Side-chain edits to a minibinder against a DUF1400 domain-containing protein

The site on this cyanobacterial DUF1400 domain-containing protein posed a problem of mixed chemistry. Its largely helical surface placed aromatic and aliphatic side chains among both acidic and basic ones, so a binder had to cover nonpolar patches while accommodating charges of either sign. All structures and binding effects described here were computed, and only experiment could confirm them.

Target sequence: MKYSKTLHLSLMLAIAATLTTSLASAQESASSAPGASNSAAALVKNHEKSSQQELDAFFSSEYTYWDAAVLADYWGASLEETKARMGRKLLWGPADVAILEQFLLDARLDAIATADELEFYRDSSYSYDDAVMLAEFWGDASPYDAKLRIESNLIMGNADEIATALQLAQP

Starting binder, a 78-residue minibinder: MSERRAELLAAGRAVLELQRAASGGKSDDPRFERKVALQLMEVLRAGPEPGAPSEYSLEEALEVVREALRRVREEEAA

Structure prediction before any mutation:
């Protein structure tokens, strides 16, 4: 009856590997012990290679910087860790991409609930002058309302619509 | 098999406890259970070959998470 606990420990180790991949053995050690260090070194190299392949998959995808930023907040992870996690799901196939899409849906709902904080607008390159021009172009009541529209579009994956509108709003 | 269900429930409980700790105990949001269920599905795929179909639906994962949460709350009330 101890198999169940052993399997759950393995699942817990898998969770730890996906969340942080401590790389402790890579960071700490020139002086590693034999046998166990071979297994640990192999895991570290596999994670390093996977991380690069994962990042490449993200950058080759249709997911944007803002999709990663929204998910990073939701997962409480760095932007780079988030891009790699998204890329891993892309590499693993349609079932994992379906899980990613459900995560992204929920992450967007969380971000929309606090959109008045303008987190992503402030992280963007859109200036106050851009918000003034866009408010006029869109017919918003104020530049603040334009900032909220920018924020919502960044969260929802519509950054291209903002760029297009700003170009059209130029004299 | 009942052994497979027990293993799934134990995995769901582990993910649930990690997420409850990370959220500071804020687990009244209906989307919290869904977040835990999605993480359970993600964890369960960490071992298989890439490209394998999912063995569990989101609905099945939600049922497991809800059962785990019920048991945790019963233990805390005791």

In the starting model, the binder's second helix and flanking loops made most of the contacts, running from the target's Asp110 and Asp106, past Phe103 and Ile99, to Trp92. Each candidate was compared with the reference, meaning the best design up to that point.

1. The first candidate, L18R/P48S, was predicted to improve binding greatly. Binder Leu18, in the first helix, had only grazed target Ile15, and arginine there found no lasting partner. At binder loop position 48, proline and serine alike just brushed target Trp92. The binder shifted, however, so that its Arg31 gained a salt bridge to target Asp106, its Lys35 gained one to Asp110, and its Glu42 settled against Phe103. Lys35 gave up a hydrogen bond to the backbone of target Tyr74. The benefit may have come from this repositioning, since contacts at the edited sites did not explain it. Both edits were carried forward.

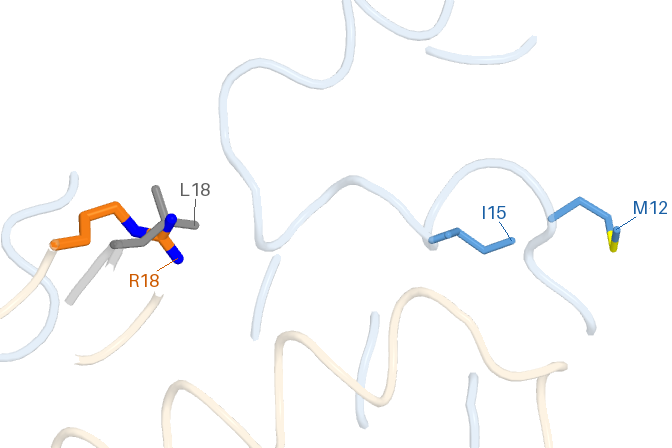
L18R is shown near target Met12 and Ile15, with the old side chain in gray, the new one in orange and target residues in blue. The close-ups each come from a single predicted structure, whose polar contacts are dashed; the text goes by what most predictions agree on, which may be fewer bonds.

2. For V43D/R45M/P50L/L62V, the computed call was that binding went up. In the second helix, binder Arg45 had formed a salt bridge with target Asp96 and rested against Ile99. Methionine lost the bridge but lay across target Ala95, Asp96 and Ile99, while its backbone hydrogen-bonded to target Lys45. In the following loop, Leu50 kept proline's contact with target Trp92, added contacts with Leu43 and Lys45, and made a backbone hydrogen bond to Leu43. Binder Asp43 lost valine's contact with target Leu19, and position 62, in the third helix, stayed clear of the target.

The pose moved again. Binder Ala46 met target Trp92, Ser48 hydrogen-bonded to target Lys45, and Lys35 returned from Asp110 to the Tyr74 backbone. Broader nonpolar coverage was a plausible reason for the gain, although this comparison could not apportion credit. All four edits entered the reference.

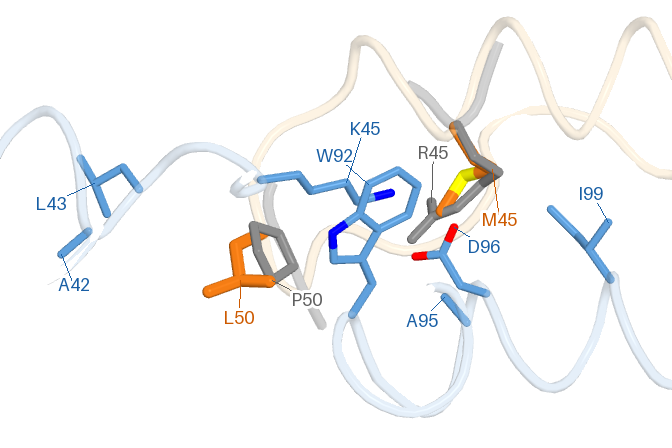
R45M and P50L are shown with target Leu43, Lys45, Trp92, Ala95, Asp96 and Ile99, the old binder overlaid on the new pose.

3. K35F appeared, in the model, to leave affinity much lower. Binder Lys35, in the second helix, had both leaned on target Tyr74 and donated a hydrogen bond to its backbone. Phenylalanine kept the nonpolar contact but had no donor in its side chain. The binder shifted, and its Arg31 lost a hydrogen bond to the backbone of target Asp106. An aromatic neighbor was evidently a poor substitute for a flexible, charged side chain that could also reach polar partners. The edit was dropped.

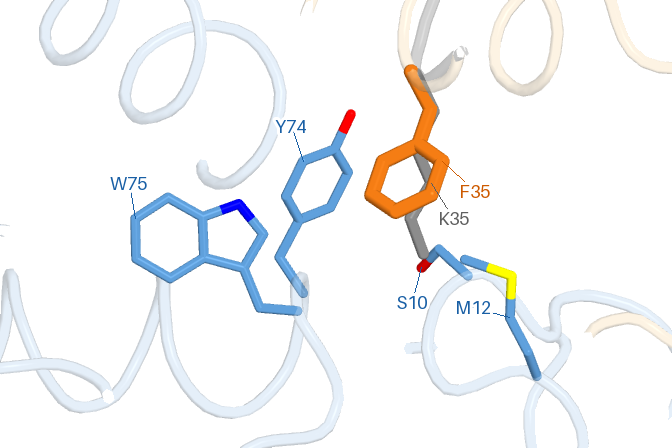
K35F is shown with target Tyr74 and Trp75, the old binder overlaid on the new pose.

4. In the computational screen, R31E/E42L/E49Y/L50K was predicted to weaken binding severely. The complex could not be modelled reliably, so only the former contacts offered clues. Binder Arg31, in the loop before the second helix, had paired with target Asp106 and Asp110, and glutamate would face them with like charge. Binder Glu42, within that helix, had paired with target Arg85 and Lys89, which leucine could not do. L50K put a positive charge where leucine had touched target Lys45 and Trp92, while E49Y altered a marginal loop contact. No single cause could be assigned, and the reference stood.

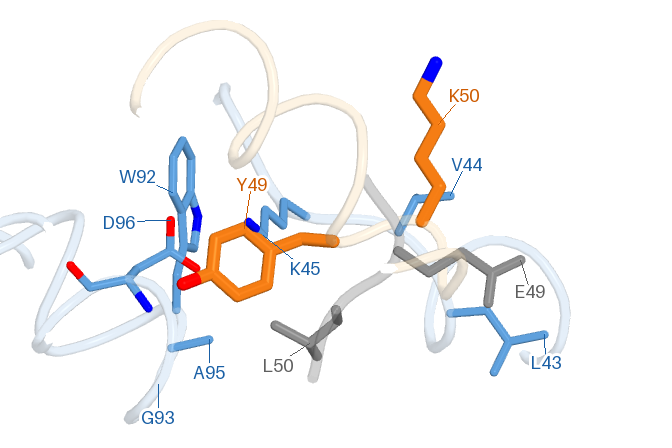
L50K and E49Y are shown on the earlier design's pose, near target Leu43, Lys45 and Trp92.

5. Applied to the reference, E49A favored binding in the prediction. Binder Glu49 had only skimmed target Leu43 and Lys45 from the loop, and alanine did the same. The differences lay farther along the interface, where binder Lys35 exchanged its hydrogen bond to the Tyr74 backbone for a salt bridge with target Asp110 and contact with Asp106. Binder Arg34 stopped pressing against Asp106 but kept its salt bridge. Removing a carboxylate with no steady partner may have helped, though the local contacts did not account for the gain. This candidate became the reference.

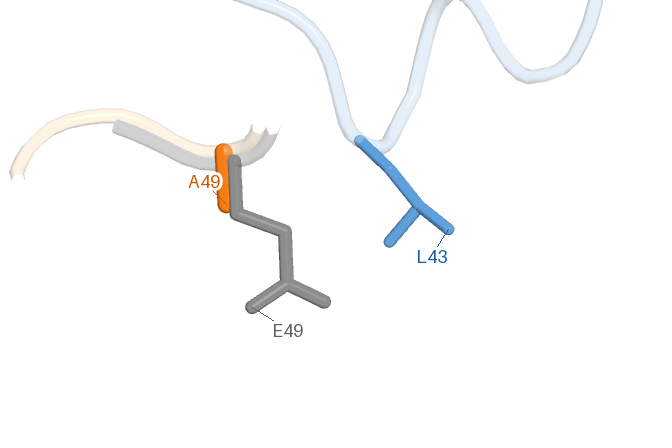
E49A is shown beside target Leu43, the old binder overlaid on the new pose.

6. With R31K, the modelled affinity was lowered relative to the reference. Binder Arg31 had bridged target Asp106 and Asp110, hydrogen-bonded to the Asp106 backbone and lain against Leu109. Lysine retained only the salt bridge to Asp110, and binder Lys35 lost its own bridge to that residue, returning to the Tyr74 backbone. Because the charge was unchanged, the result suggested a need for arginine's longer reach and broad guanidinium group, which can engage several acceptors at once. Arg31 was retained.

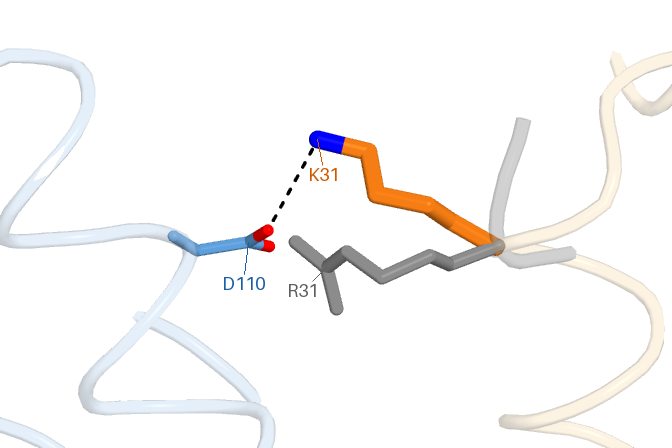
R31K is shown with target Asp110, the old binder overlaid on the new pose.

7. The consequence predicted for R34L/E42L/G47V/L50P was far worse binding. No dependable arrangement of the two proteins emerged. In the second helix, binder Arg34 had hydrogen-bonded to target Gln102 and paired with Asp106, while Glu42 had paired with Arg85 and Lys89. Leucine could supply none of these interactions. G47V added a branched side chain at the helix end, where glycine had made no steady contact, and L50P removed the leucine resting on target Lys45 and Trp92. Lost charge pairing was a likely contributor, but was not tested separately. The candidate was set aside.

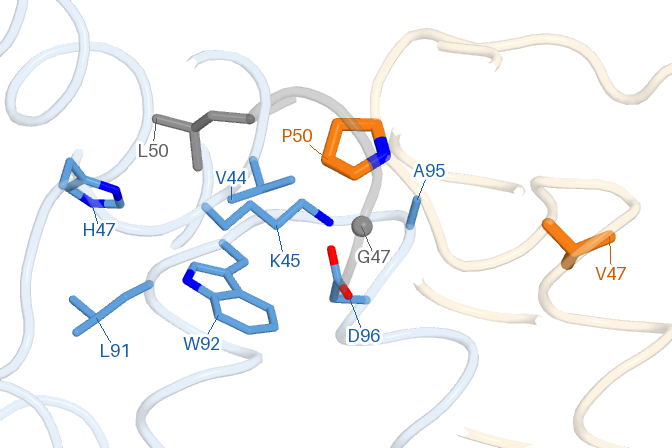
L50P and G47V are shown on the earlier design's pose, near target Lys45, Leu91 and Trp92.

8. The call for M41F/E42L/M45E/A49D was that computed binding fell steeply. The binder's placement was uncertain. Its Met41 and Met45, a helical turn apart, had both covered target Ile99. Phenylalanine at 41 was bulkier and less adaptable, and glutamate at 45 would bring a negative charge beside target Asp96. E42L again removed the partner of target Arg85 and Lys89, while A49D returned an acid to the loop. Any of these could have contributed, and none was kept.

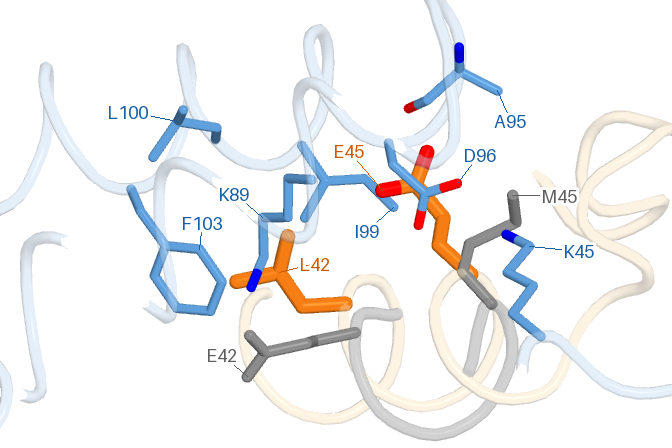
M45E and E42L are shown on the earlier design's pose, with target Lys89, Asp96, Ile99 and Phe103.

9. R31K/K35Q/L38Q/A46Q seemed to leave predicted affinity far lower. The calculation did not settle on a trustworthy complex. R31K had already been unfavorable alone, and K35Q removed the charge that had paired with target Asp110. Farther along the second helix, binder Leu38 had nestled against target Gln102, Phe103 and Asp106, and Ala46 against Trp92. Glutamine at these positions would press polar amides onto aromatic surfaces, which may have compounded the loss. The reference was unchanged.

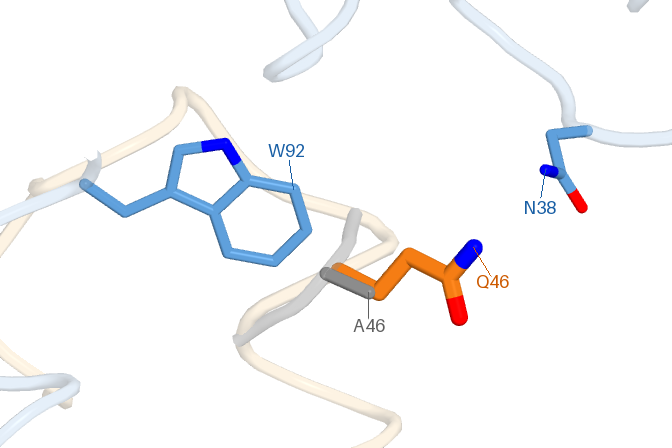
A46Q is shown on the earlier design's pose, with target Asn38 and Trp92.

10. The screen predicted that M45R would weaken binding greatly. This reversion to the starting residue restored the salt bridge to target Asp96 and added contact with Trp92. It sacrificed methionine's packing against target Ala95, Asp96 and Ile99, along with the backbone hydrogen bond to target Lys45. As the binder moved, its Ser48 and Ala49 engaged Trp92, but Arg31 lost its bond to the Asp106 backbone, Lys35 left Tyr74, and Gln39 lost a hydrogen bond to target Arg85. In this background, a flexible nonpolar side chain appeared more valuable than the extra ion pair. Met45 was retained.

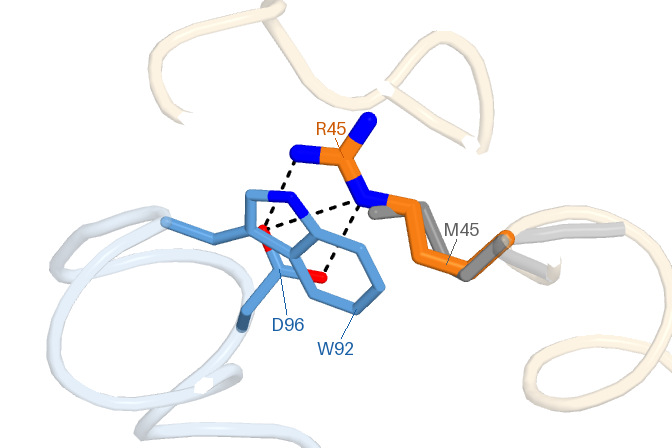
M45R is shown with target Trp92 and Asp96, the old binder overlaid on the new pose.

11. Introduced into the reference, K35F/L38F/Q39L/E42M strongly disfavored modelled binding. No reliable binding mode was found. These second-helix edits removed the side chains that had linked binder position 35 to target Asp110, position 39 to Arg85, and position 42 to Arg85 and Lys89. They also enlarged the residue facing target Phe103. K35F had been costly alone in an earlier reference, and the more hydrophobic face probably left target charges uncompensated. The edits were discarded.

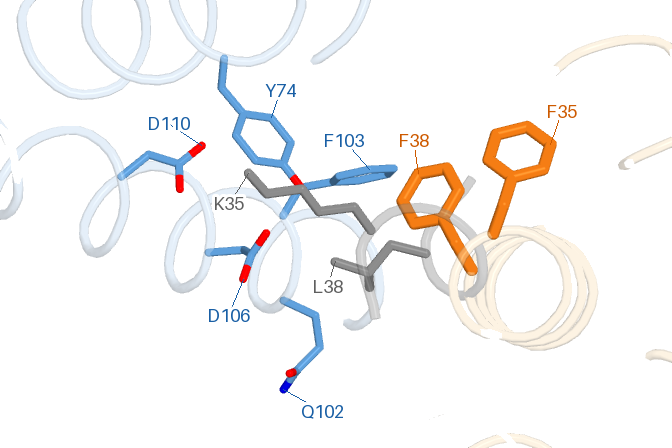
L38F and K35F are shown on the earlier design's pose, with target Tyr74, Phe103, Asp106 and Asp110.

12. For L38F/Q39S/A49S/S54P, the expected affinity was sharply lowered. The position of the binder could not be established. A rigid ring at 38 may have fitted poorly where leucine had met target Gln102, Phe103 and Asp106, and serine at 39 was probably too short to reproduce glutamine's hydrogen bond to target Arg85. The binder's loop residues Ala49 and Ser54 had made only glancing contacts, the latter with target Ala95, although proline could have altered the loop's shape. The causes remained unresolved, and the reference stayed.

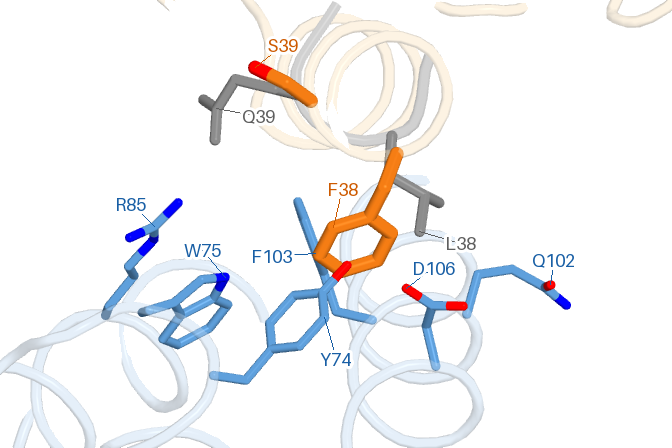
L38F and Q39S are shown on the earlier design's pose, with target Arg85, Gln102, Phe103 and Asp106.

13. R31E was examined alone, and binding was predicted to worsen greatly. This one edit was enough to leave the complex without a credible model. It replaced the binder arginine spanning target Asp106 and Asp110 with a carboxylate likely to repel both. Together with the milder loss from lysine, this suggested that both charge and shape mattered at position 31. The edit was not adopted.

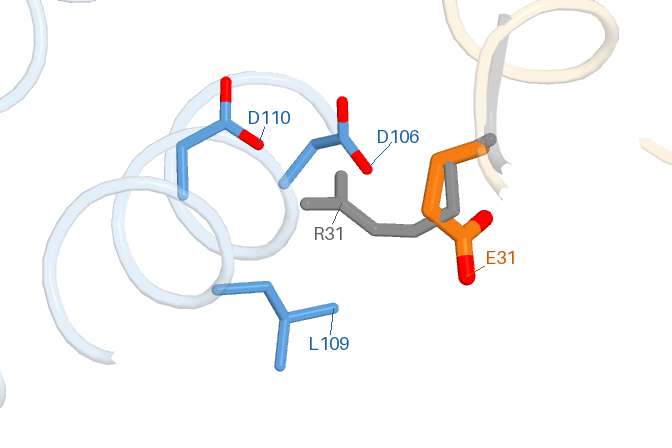
R31E is shown on the earlier design's pose, with target Asp106, Leu109 and Asp110.

14. The computed verdict on R34V/L50Y was that binding dropped a long way. Again the docking geometry was doubtful. Valine, short and less suited to helices, could not replace the bonds from binder Arg34 to target Gln102 and Asp106. Tyrosine may have been too large for the place Leu50 had occupied against target Lys45 and Trp92. The two effects could not be separated, and neither edit was kept.

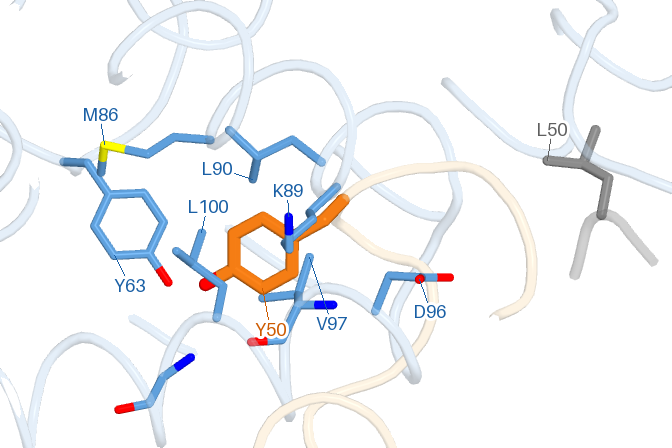
L50Y is shown on the earlier design's pose, near target Lys89, Leu90, Asp96 and Leu100.

15. R34T/E42F/M45I/A46F appeared to leave the modelled affinity much lower. The prediction gave no secure placement for the binder. The edits at 34 and 42 removed the second helix's salt bridges to target Asp106, Arg85 and Lys89. Branched isoleucine may not have followed methionine's path across target Ala95 and Ile99, and phenylalanine at 46 may have crowded Trp92. These explanations remained inferences, and the reference was retained.

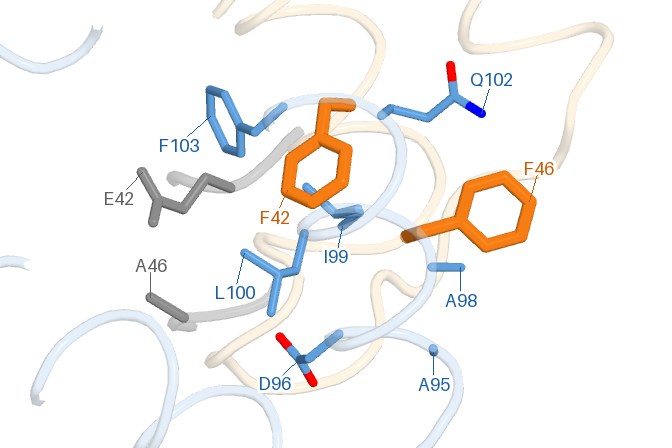
E42F and A46F are shown on the earlier design's pose, with target Asp96, Ile99, Gln102 and Phe103.

The best design overall was candidate 5, which differed from the start by L18R/V43D/R45M/P48S/E49A/P50L/L62V. It was predicted to bind far better than the starting design, and its interface was modelled with confidence.

Final sequence: MSERRAELLAAGRAVLERQRAASGGKSDDPRFERKVALQLMEDLMAGSALGAPSEYSLEEAVEVVREALRRVREEEAA

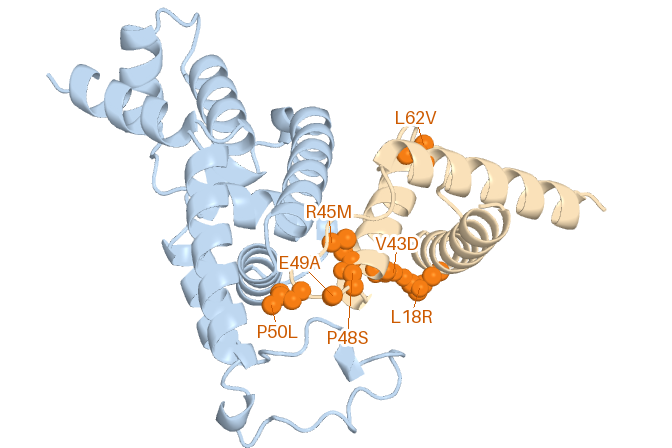
The final complex is shown with the target in pale blue, the binder in pale orange and the side chains that differ from the start as orange spheres.

The predictions favored a binder that matched the target's charges and covered its nonpolar surface with moderately sized side chains. Single edits gave the firmest evidence. They supported arginine at binder position 31 facing target Asp106 and Asp110, lysine at 35 within reach of Tyr74 and Asp110, methionine at 45 over Ala95 and Ile99, and alanine in place of glutamate at 49.

Other preferences rested on contacts and combined edits. These were binder Arg34 for target Gln102 and Asp106, Glu42 for Arg85 and Lys89, and Gln39 for Arg85, with Leu38 on Phe103, Met41 on Ile99, and Ala46 and Leu50 on Trp92. The models argued against an acid or even lysine at binder position 31, phenylalanine at 35 and arginine at 45. More tentatively, they argued against stripping the charges from 34 and 42, or placing aromatic rings where these smaller nonpolar residues already fitted.